A protein surface built from small side chains gives a binder little to grip. The site considered here, on an Asp23/Gls24 family envelope stress response protein from a Dermatophilaceae bacterium, posed that problem: a largely helical patch of alanine, glycine and a few branched hydrophobic residues, bordered by charges of both signs. A nanobody (VHH) had to cover the nonpolar middle while accommodating the charged rim.

Target sequence: MTRELPSAETVDVIRAAVLGVPGVAGLHAGAYGEAATHFPGRSVPGVQVRPEGASVHLVLAWGAPAEATASEVRAVVSRITDRPVDVVIEDVAGPAGPMMGEDSGP

Starting nanobody: QVQLVESGGGLVQPGGSLRLSCAASGSISSINVMGWYRQAPGEQRESVASMFRSGKLDYADSVKGRFTISRDNAKNTVALQMNSLKPEDTAVYYCHALDITPSSVNHYWGQGTQVTVSS

Every structure and every effect described here came from computation rather than measurement. Residues were numbered sequentially along each chain, not by an antibody scheme.

At the start, binder V33, F52, H96, L98 and H107 covered the target from V13 to G20, while I100, P102 and V105 of CDR3 reached target V76, R79 and I80. On the rim, binder R45, E46 and D58 formed salt bridges with target E9, R42 and R15, respectively. Each step made substitutions in the best design so far, called the parent, and was judged against it.

The first step changed G to K at position 55, Y to D at 59, I to L at 100 and P to V at 102. The two CDR2 residues had no lasting target contact, whereas I100 lay against target V76 and P102 made a backbone hydrogen bond to target R79. Applied together, the substitutions were predicted to be detrimental to binding. The variant could not be placed reliably on the target, so the cause remained open.

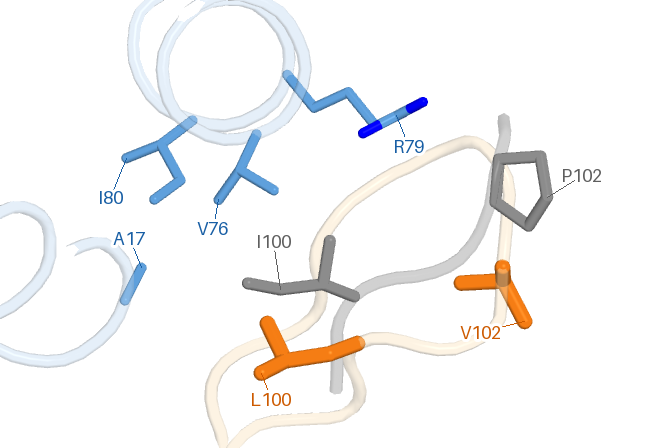
Binder I to L at position 100 and P to V at 102, overlaid on the parent's pose near target V76 and R79, with old side chains gray, new ones orange and target residues blue. The close-ups each come from a single predicted structure, whose polar contacts are dashed; a bond that most other predictions lack is treated as absent in the text.

Step 2 changed F to E at position 52 and S to L at 103. F52 covered target A16, L19 and G20, while S103 only grazed target R79. Once the pair was introduced, the modelled interaction weakened, and no dependable binding geometry emerged. A carboxylate is costly to bury against nonpolar groups, which made E52 a plausible but unisolated cause.

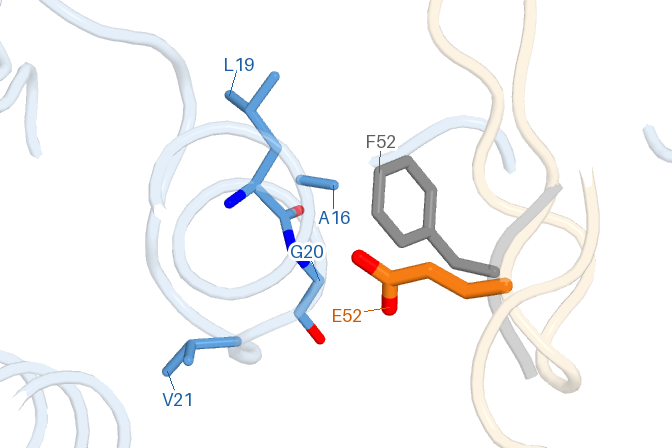
Binder F to E at position 52, overlaid on the parent's pose beside target A16, L19 and G20.

Step 3 changed S to H at position 54, G to S at 55, L to F at 98 and S to T at 103. Only L98 had substantial contacts, with target V13 and A17. With these substitutions, the binder's predicted hold loosened. Its placement became uncertain; a rigid ring may have fitted poorly at 98, but any of the four could have contributed.

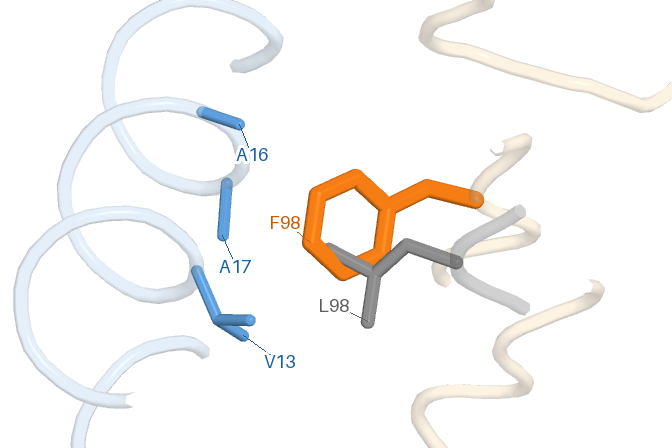
Binder L to F at position 98, with target V13, A16 and A17.

Step 4 changed F to L at position 52, over target A16, L19 and G20, and D to W at 58, the partner of target R15. In silico, the variant's affinity declined relative to the parent. No reliable pose was found. Shrinking a nonpolar cover and removing a charge pair were both reasonable explanations.

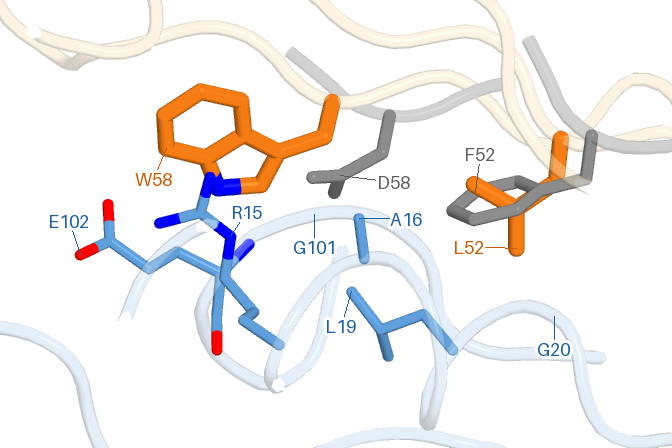
Binder F to L at position 52 and D to W at 58, with target R15, A16, L19 and G20.

Step 5 changed S to N at position 54, which had no steady partner, and D to N at 58, opposite target R15. These substitutions were predicted to harm binding, and the complex was left poorly defined. Asparagine keeps the shape of aspartate without its charge, so the salt bridge may have mattered, although position 54 could not be excluded.

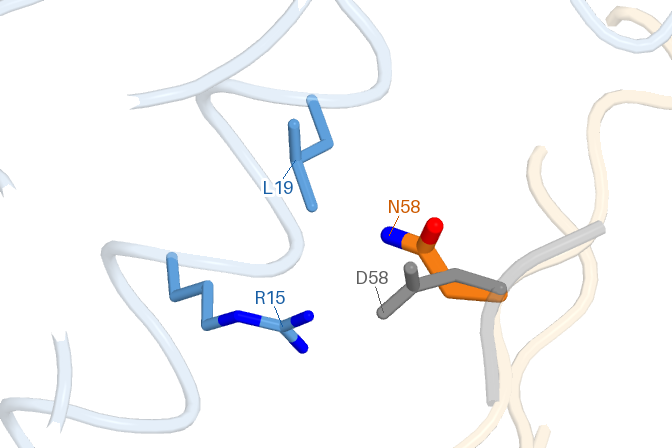
Binder D to N at position 58, overlaid on the parent's pose near target R15 and L19.

Step 6 changed only L to A at position 98, where leucine rested on target V13 and A17. Once alanine was introduced, the computed interaction weakened. There was no trustworthy structure to inspect, but a methyl group probably could not reach the surface that leucine had covered.

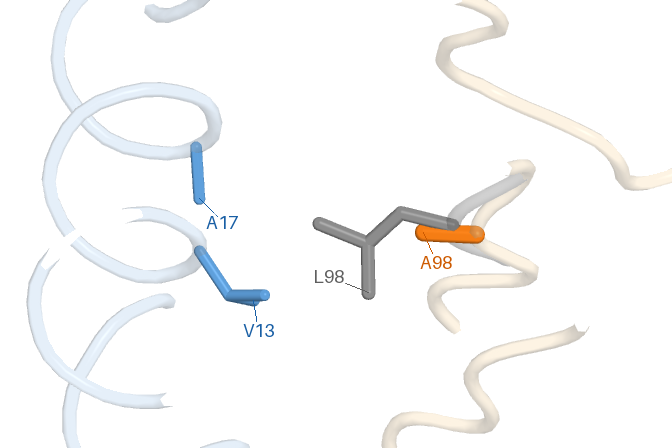
Binder L to A at position 98, overlaid on the parent's pose near target V13 and A17.

Step 7 changed V to I at position 33, F to L at 52, G to E at 55 and D to N at 58. V33 and F52 shared target A16, D58 paired with target R15, and G55 had no regular contact. With this set, the predicted hold slackened, leaving no settled pose. Leucine at 52 and asparagine at 58 had each now appeared in two weaker variants, though never alone.

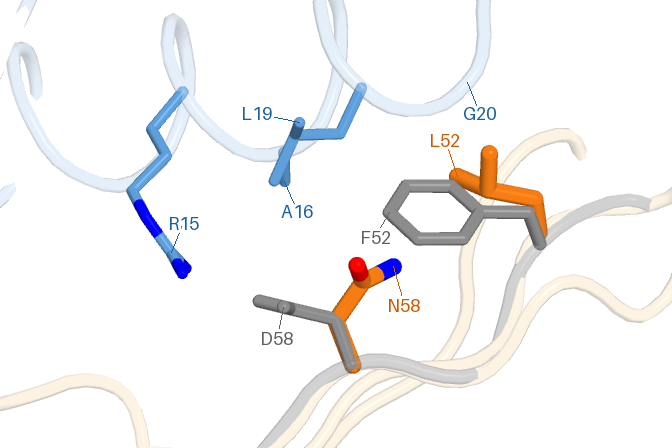
Binder F to L at position 52 and D to N at 58, overlaid on the parent's pose near target R15, A16 and L19.

Step 8 changed L to I at position 98, again facing target V13 and A17. Computed affinity fell below that of the parent, still the starting nanobody, and the binding geometry was unresolved. Isoleucine matches leucine in size but branches nearer the backbone, which suggested that shape mattered here as well as hydrophobicity.

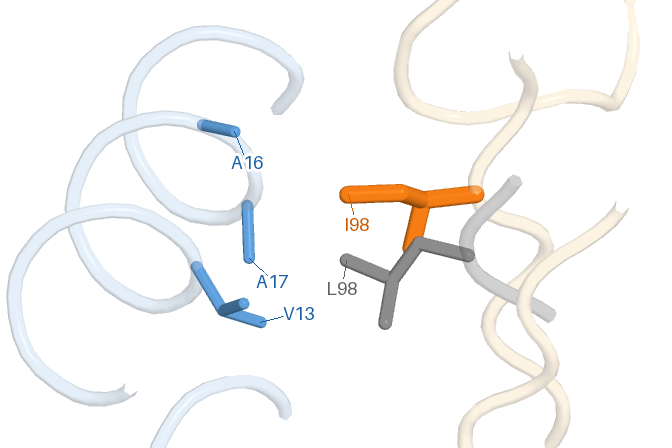
Binder L to I at position 98, with target V13, A16 and A17.

Step 9 changed H to Q at position 107, where the CDR3 histidine leaned on target V13. This substitution was predicted to be highly beneficial for binding, and the variant became the parent. Q107 itself only brushed target V13 and I80. Elsewhere, binder L98 exchanged target V13 for A16, binder Q44 reached target S7, and binder S103 gained a backbone hydrogen bond to target R79. Replacing a rigid ring with a flexible amide may have let the surrounding interface settle more favorably.

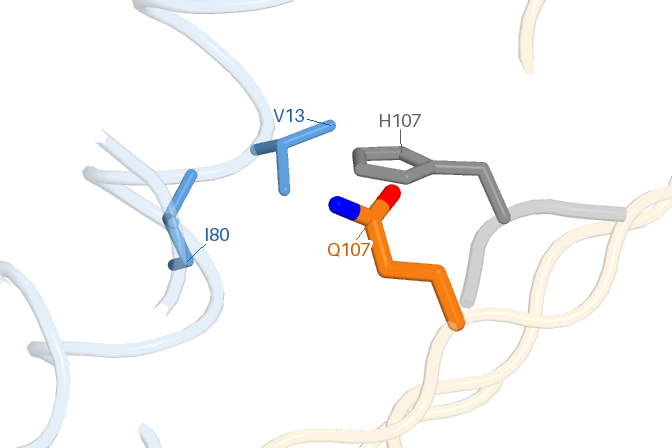
Binder H to Q at position 107, with target V13 and I80.

Step 10 changed G to R at position 55, D to E at 58, L to P at 98 and V to A at 105. G55 lacked a partner, D58 paired with target R15, L98 covered target A16 and A17, and V105 met target V76, R79 and I80. Once these were introduced, the modelled interaction weakened sharply, with no credible pose. Proline may have distorted CDR3, and alanine offered less nonpolar surface, but the effects were inseparable.

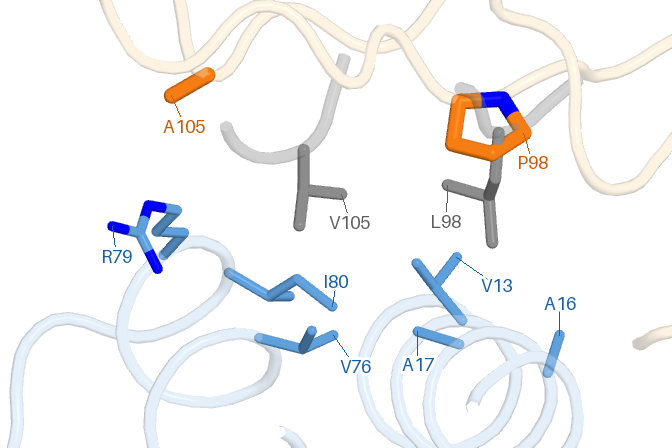
Binder L to P at position 98 and V to A at 105, overlaid on the parent's pose near target A16, A17, V76 and I80.

Step 11 changed F to Y at position 52, D to R at 58, P to D at 102 and S to L at 103. F52 covered the patch around target L19, D58 and S103 engaged target R15 and R79, respectively, and P102 had no steady contact in this parent. With these changes, the predicted hold loosened greatly. Y52 and L103 preserved the old contacts, but R58 lay against target R15 and D102 near target E72. Repulsion within these like-charged pairs was the likeliest explanation.

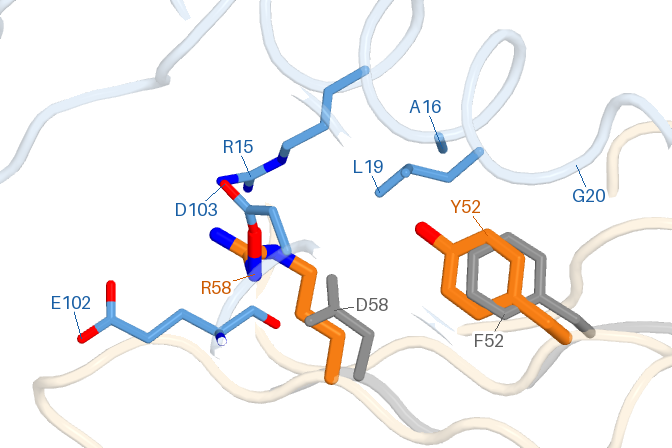
Binder F to Y at position 52 and D to R at 58, with target R15, A16, L19 and G20.

Step 12 changed F to W at position 52, over target A16, L19 and G20, and H to W at 96, against target V13. In silico, affinity was about level with that of the parent, which was retained. W52 kept its contacts and added a hydrogen bond to the backbone of target A16, which W96 now also touched. The pose shifted, bringing new CDR3 backbone bonds to target R79 but costing binder V33 and Y37 their packing. Gains and losses apparently cancelled.

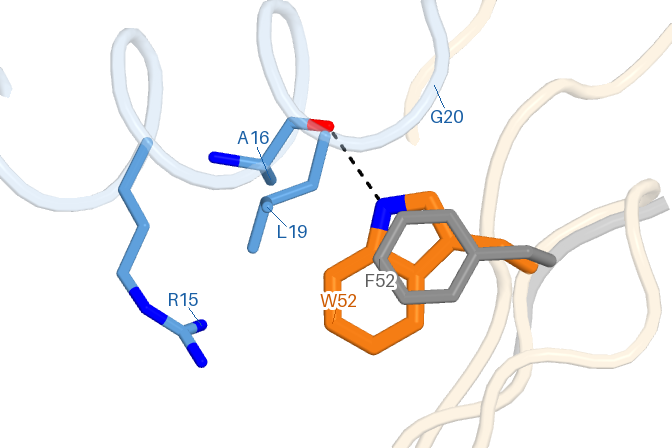
Binder F to W at position 52, with target A16, L19 and G20.

Step 13 changed L to T at position 57, which had no consistent target contact, and S to T at 103, which made a backbone hydrogen bond to target R79. The pair was predicted to benefit binding and was carried forward. T57 still lacked a partner and T103 kept the same bond, so the contacts did not explain the gain.

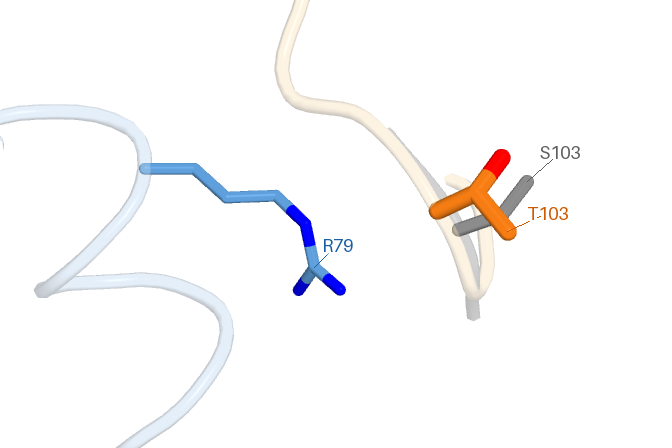
Binder S to T at position 103, with target R79.

Step 14 changed V to L at position 105, which in this parent touched target I80. Once leucine was introduced, the computed interaction persisted essentially unaltered, and the parent stayed. L105 reached target R79 as well, but binder H96 lost target V13 and binder I100 lost target V76. The longer side chain seemed to redistribute packing without improving it.

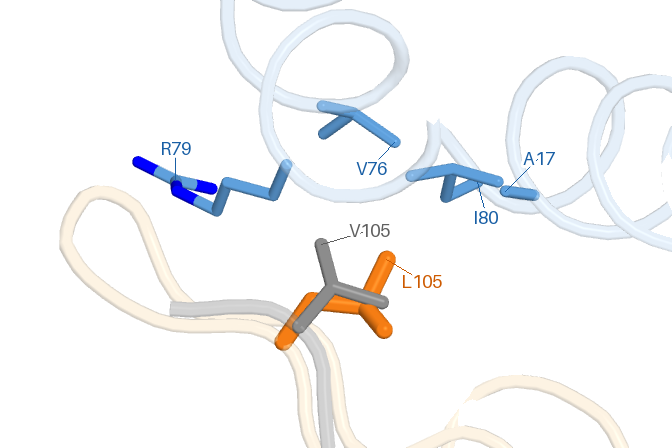
Binder V to L at position 105, with target V76, R79 and I80.

Step 15 changed N to R at position 32, V to T at 33, R to N at 53 and P to A at 102. N32 and R53 had no stable contacts, V33 touched target A16, and P102 again had a backbone bond to target R79. With these substitutions, the predicted hold tightened, and all four passed into the parent. R32 lay across target G20 and formed a salt bridge with target E72. T33 and A102 only skimmed the target, N53 had no partner, and binder I100 lost a contact with target A17. The new charge pair was the most evident explanation, though it was not tested alone.

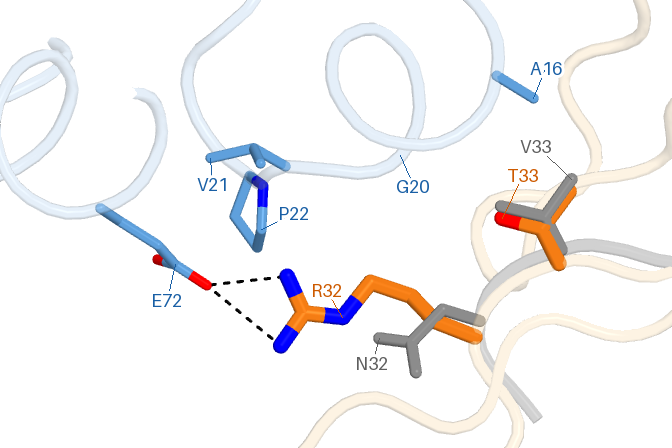
Binder N to R at position 32 and V to T at 33, with target A16, G20 and E72.

Step 16 changed R to H at position 32, the partner of target G20 and E72, and H to W at 96, against target V13. Computed affinity declined steeply relative to the parent. H32 touched target A17 and G20 but made no salt bridge, and W96 moved to target A16. In the shifted pose, binder K56 gained hydrogen bonds to the target backbone while binder Y37 and Q44 lost contacts. Because W96 had been tolerated in step 12, albeit in different company, the loss of arginine was the stronger suspect.

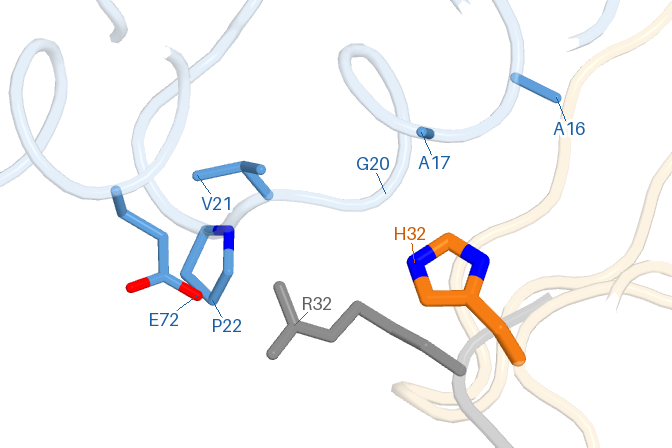
Binder R to H at position 32, with target A17, G20 and E72.

Step 17 changed R to Y at position 32, L to I at 98, A to G at 102 and Q to H at 107. R32 paired with target E72, L98 covered target A16 and A17, A102 grazed target R79, and Q107 rested on target V13. The set was predicted to be severely detrimental, and no reliable complex emerged. This was consistent with steps 8 and 9, which had separately favored leucine at 98 and glutamine at 107; losing the charge at 32 may have added to the cost.

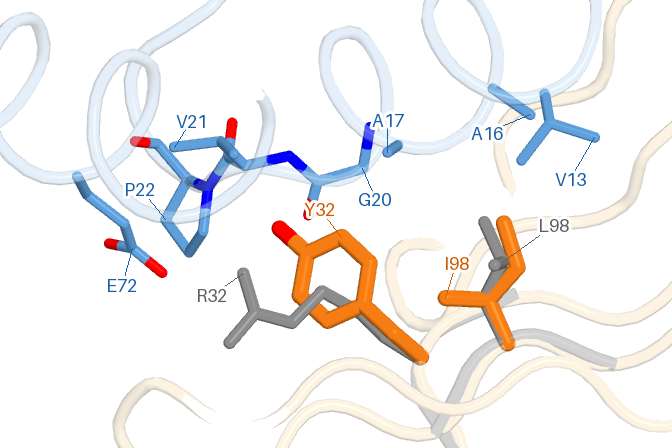
Binder R to Y at position 32 and L to I at 98, overlaid on the parent's pose near target A16, A17, G20 and E72.

Step 18 changed F to P at position 52, L to P at 98, I to F at 100 and S to T at 104. F52 and L98 together covered target A16, A17, L19 and G20, I100 met target V76, and S104 brushed target R79. Once these were introduced, the modelled interaction weakened drastically, and the binder's position was indeterminate. Proline restricts the backbone and lacks an amide hydrogen, so two of them could have disturbed both local structure and packing.

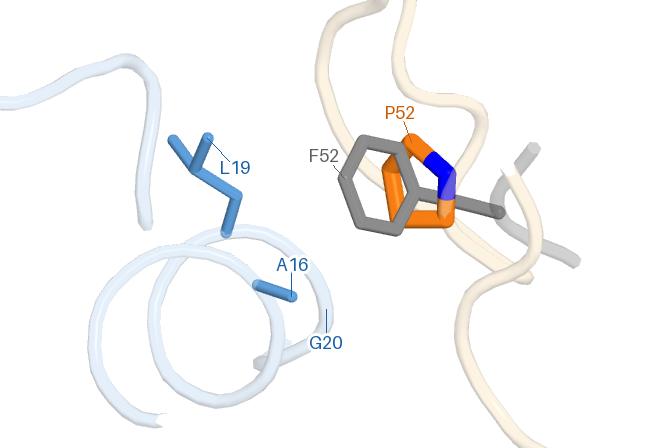
Binder F to P at position 52, with target A16, L19 and G20.

The best design overall was the product of step 15, with a confidently modelled interface and predicted binding far better than at the start. It carried Q107 from step 9, T57 and T103 from step 13, and R32, T33, N53 and A102 from step 15.

Final nanobody: QVQLVESGGGLVQPGGSLRLSCAASGSISSIRTMGWYRQAPGEQRESVASMFNSGKTDYADSVKGRFTISRDNAKNTVALQMNSLKPEDTAVYYCHALDITATSVNQYWGQGTQVTVSS

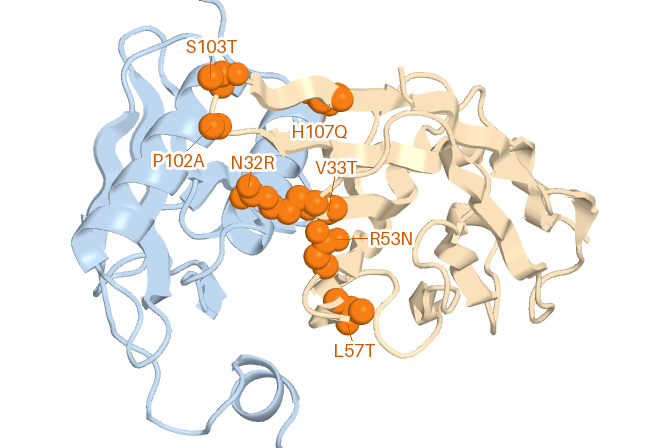
The whole final complex, with the target pale blue, the binder pale orange and side chains that differ from the start as orange spheres.

The predictions favored a binder that covered the target's small nonpolar residues with larger, well-shaped side chains. Leucine at binder position 98, over target A16 and A17, had the most direct support, since alanine and isoleucine each did worse alone. An aromatic ring appeared to suit position 52, over target A16, L19 and G20. Aliphatic residues at binder positions 100 and 105 covered target V76 and I80, with valine and leucine about equal at 105. At position 107, beside target V13, glutamine was strongly preferred to histidine.

Around this center, the predictions favored complementary charges: binder R32, R45, E46 and D58 opposite target E72, E9, R42 and R15, respectively. Backbone hydrogen bonds joined binder S47 to target D12 and binder T103 to target R79. The framework contacts, including those of binder Y37, Q44 and W109, were never probed by substitution, and positions 32 and 58 were changed only alongside others. With that caution about combined substitutions, the predictions argued against removing the rim's salt bridges, bringing like charges together, and placing proline, a charge or a smaller side chain at binder positions 52 and 98.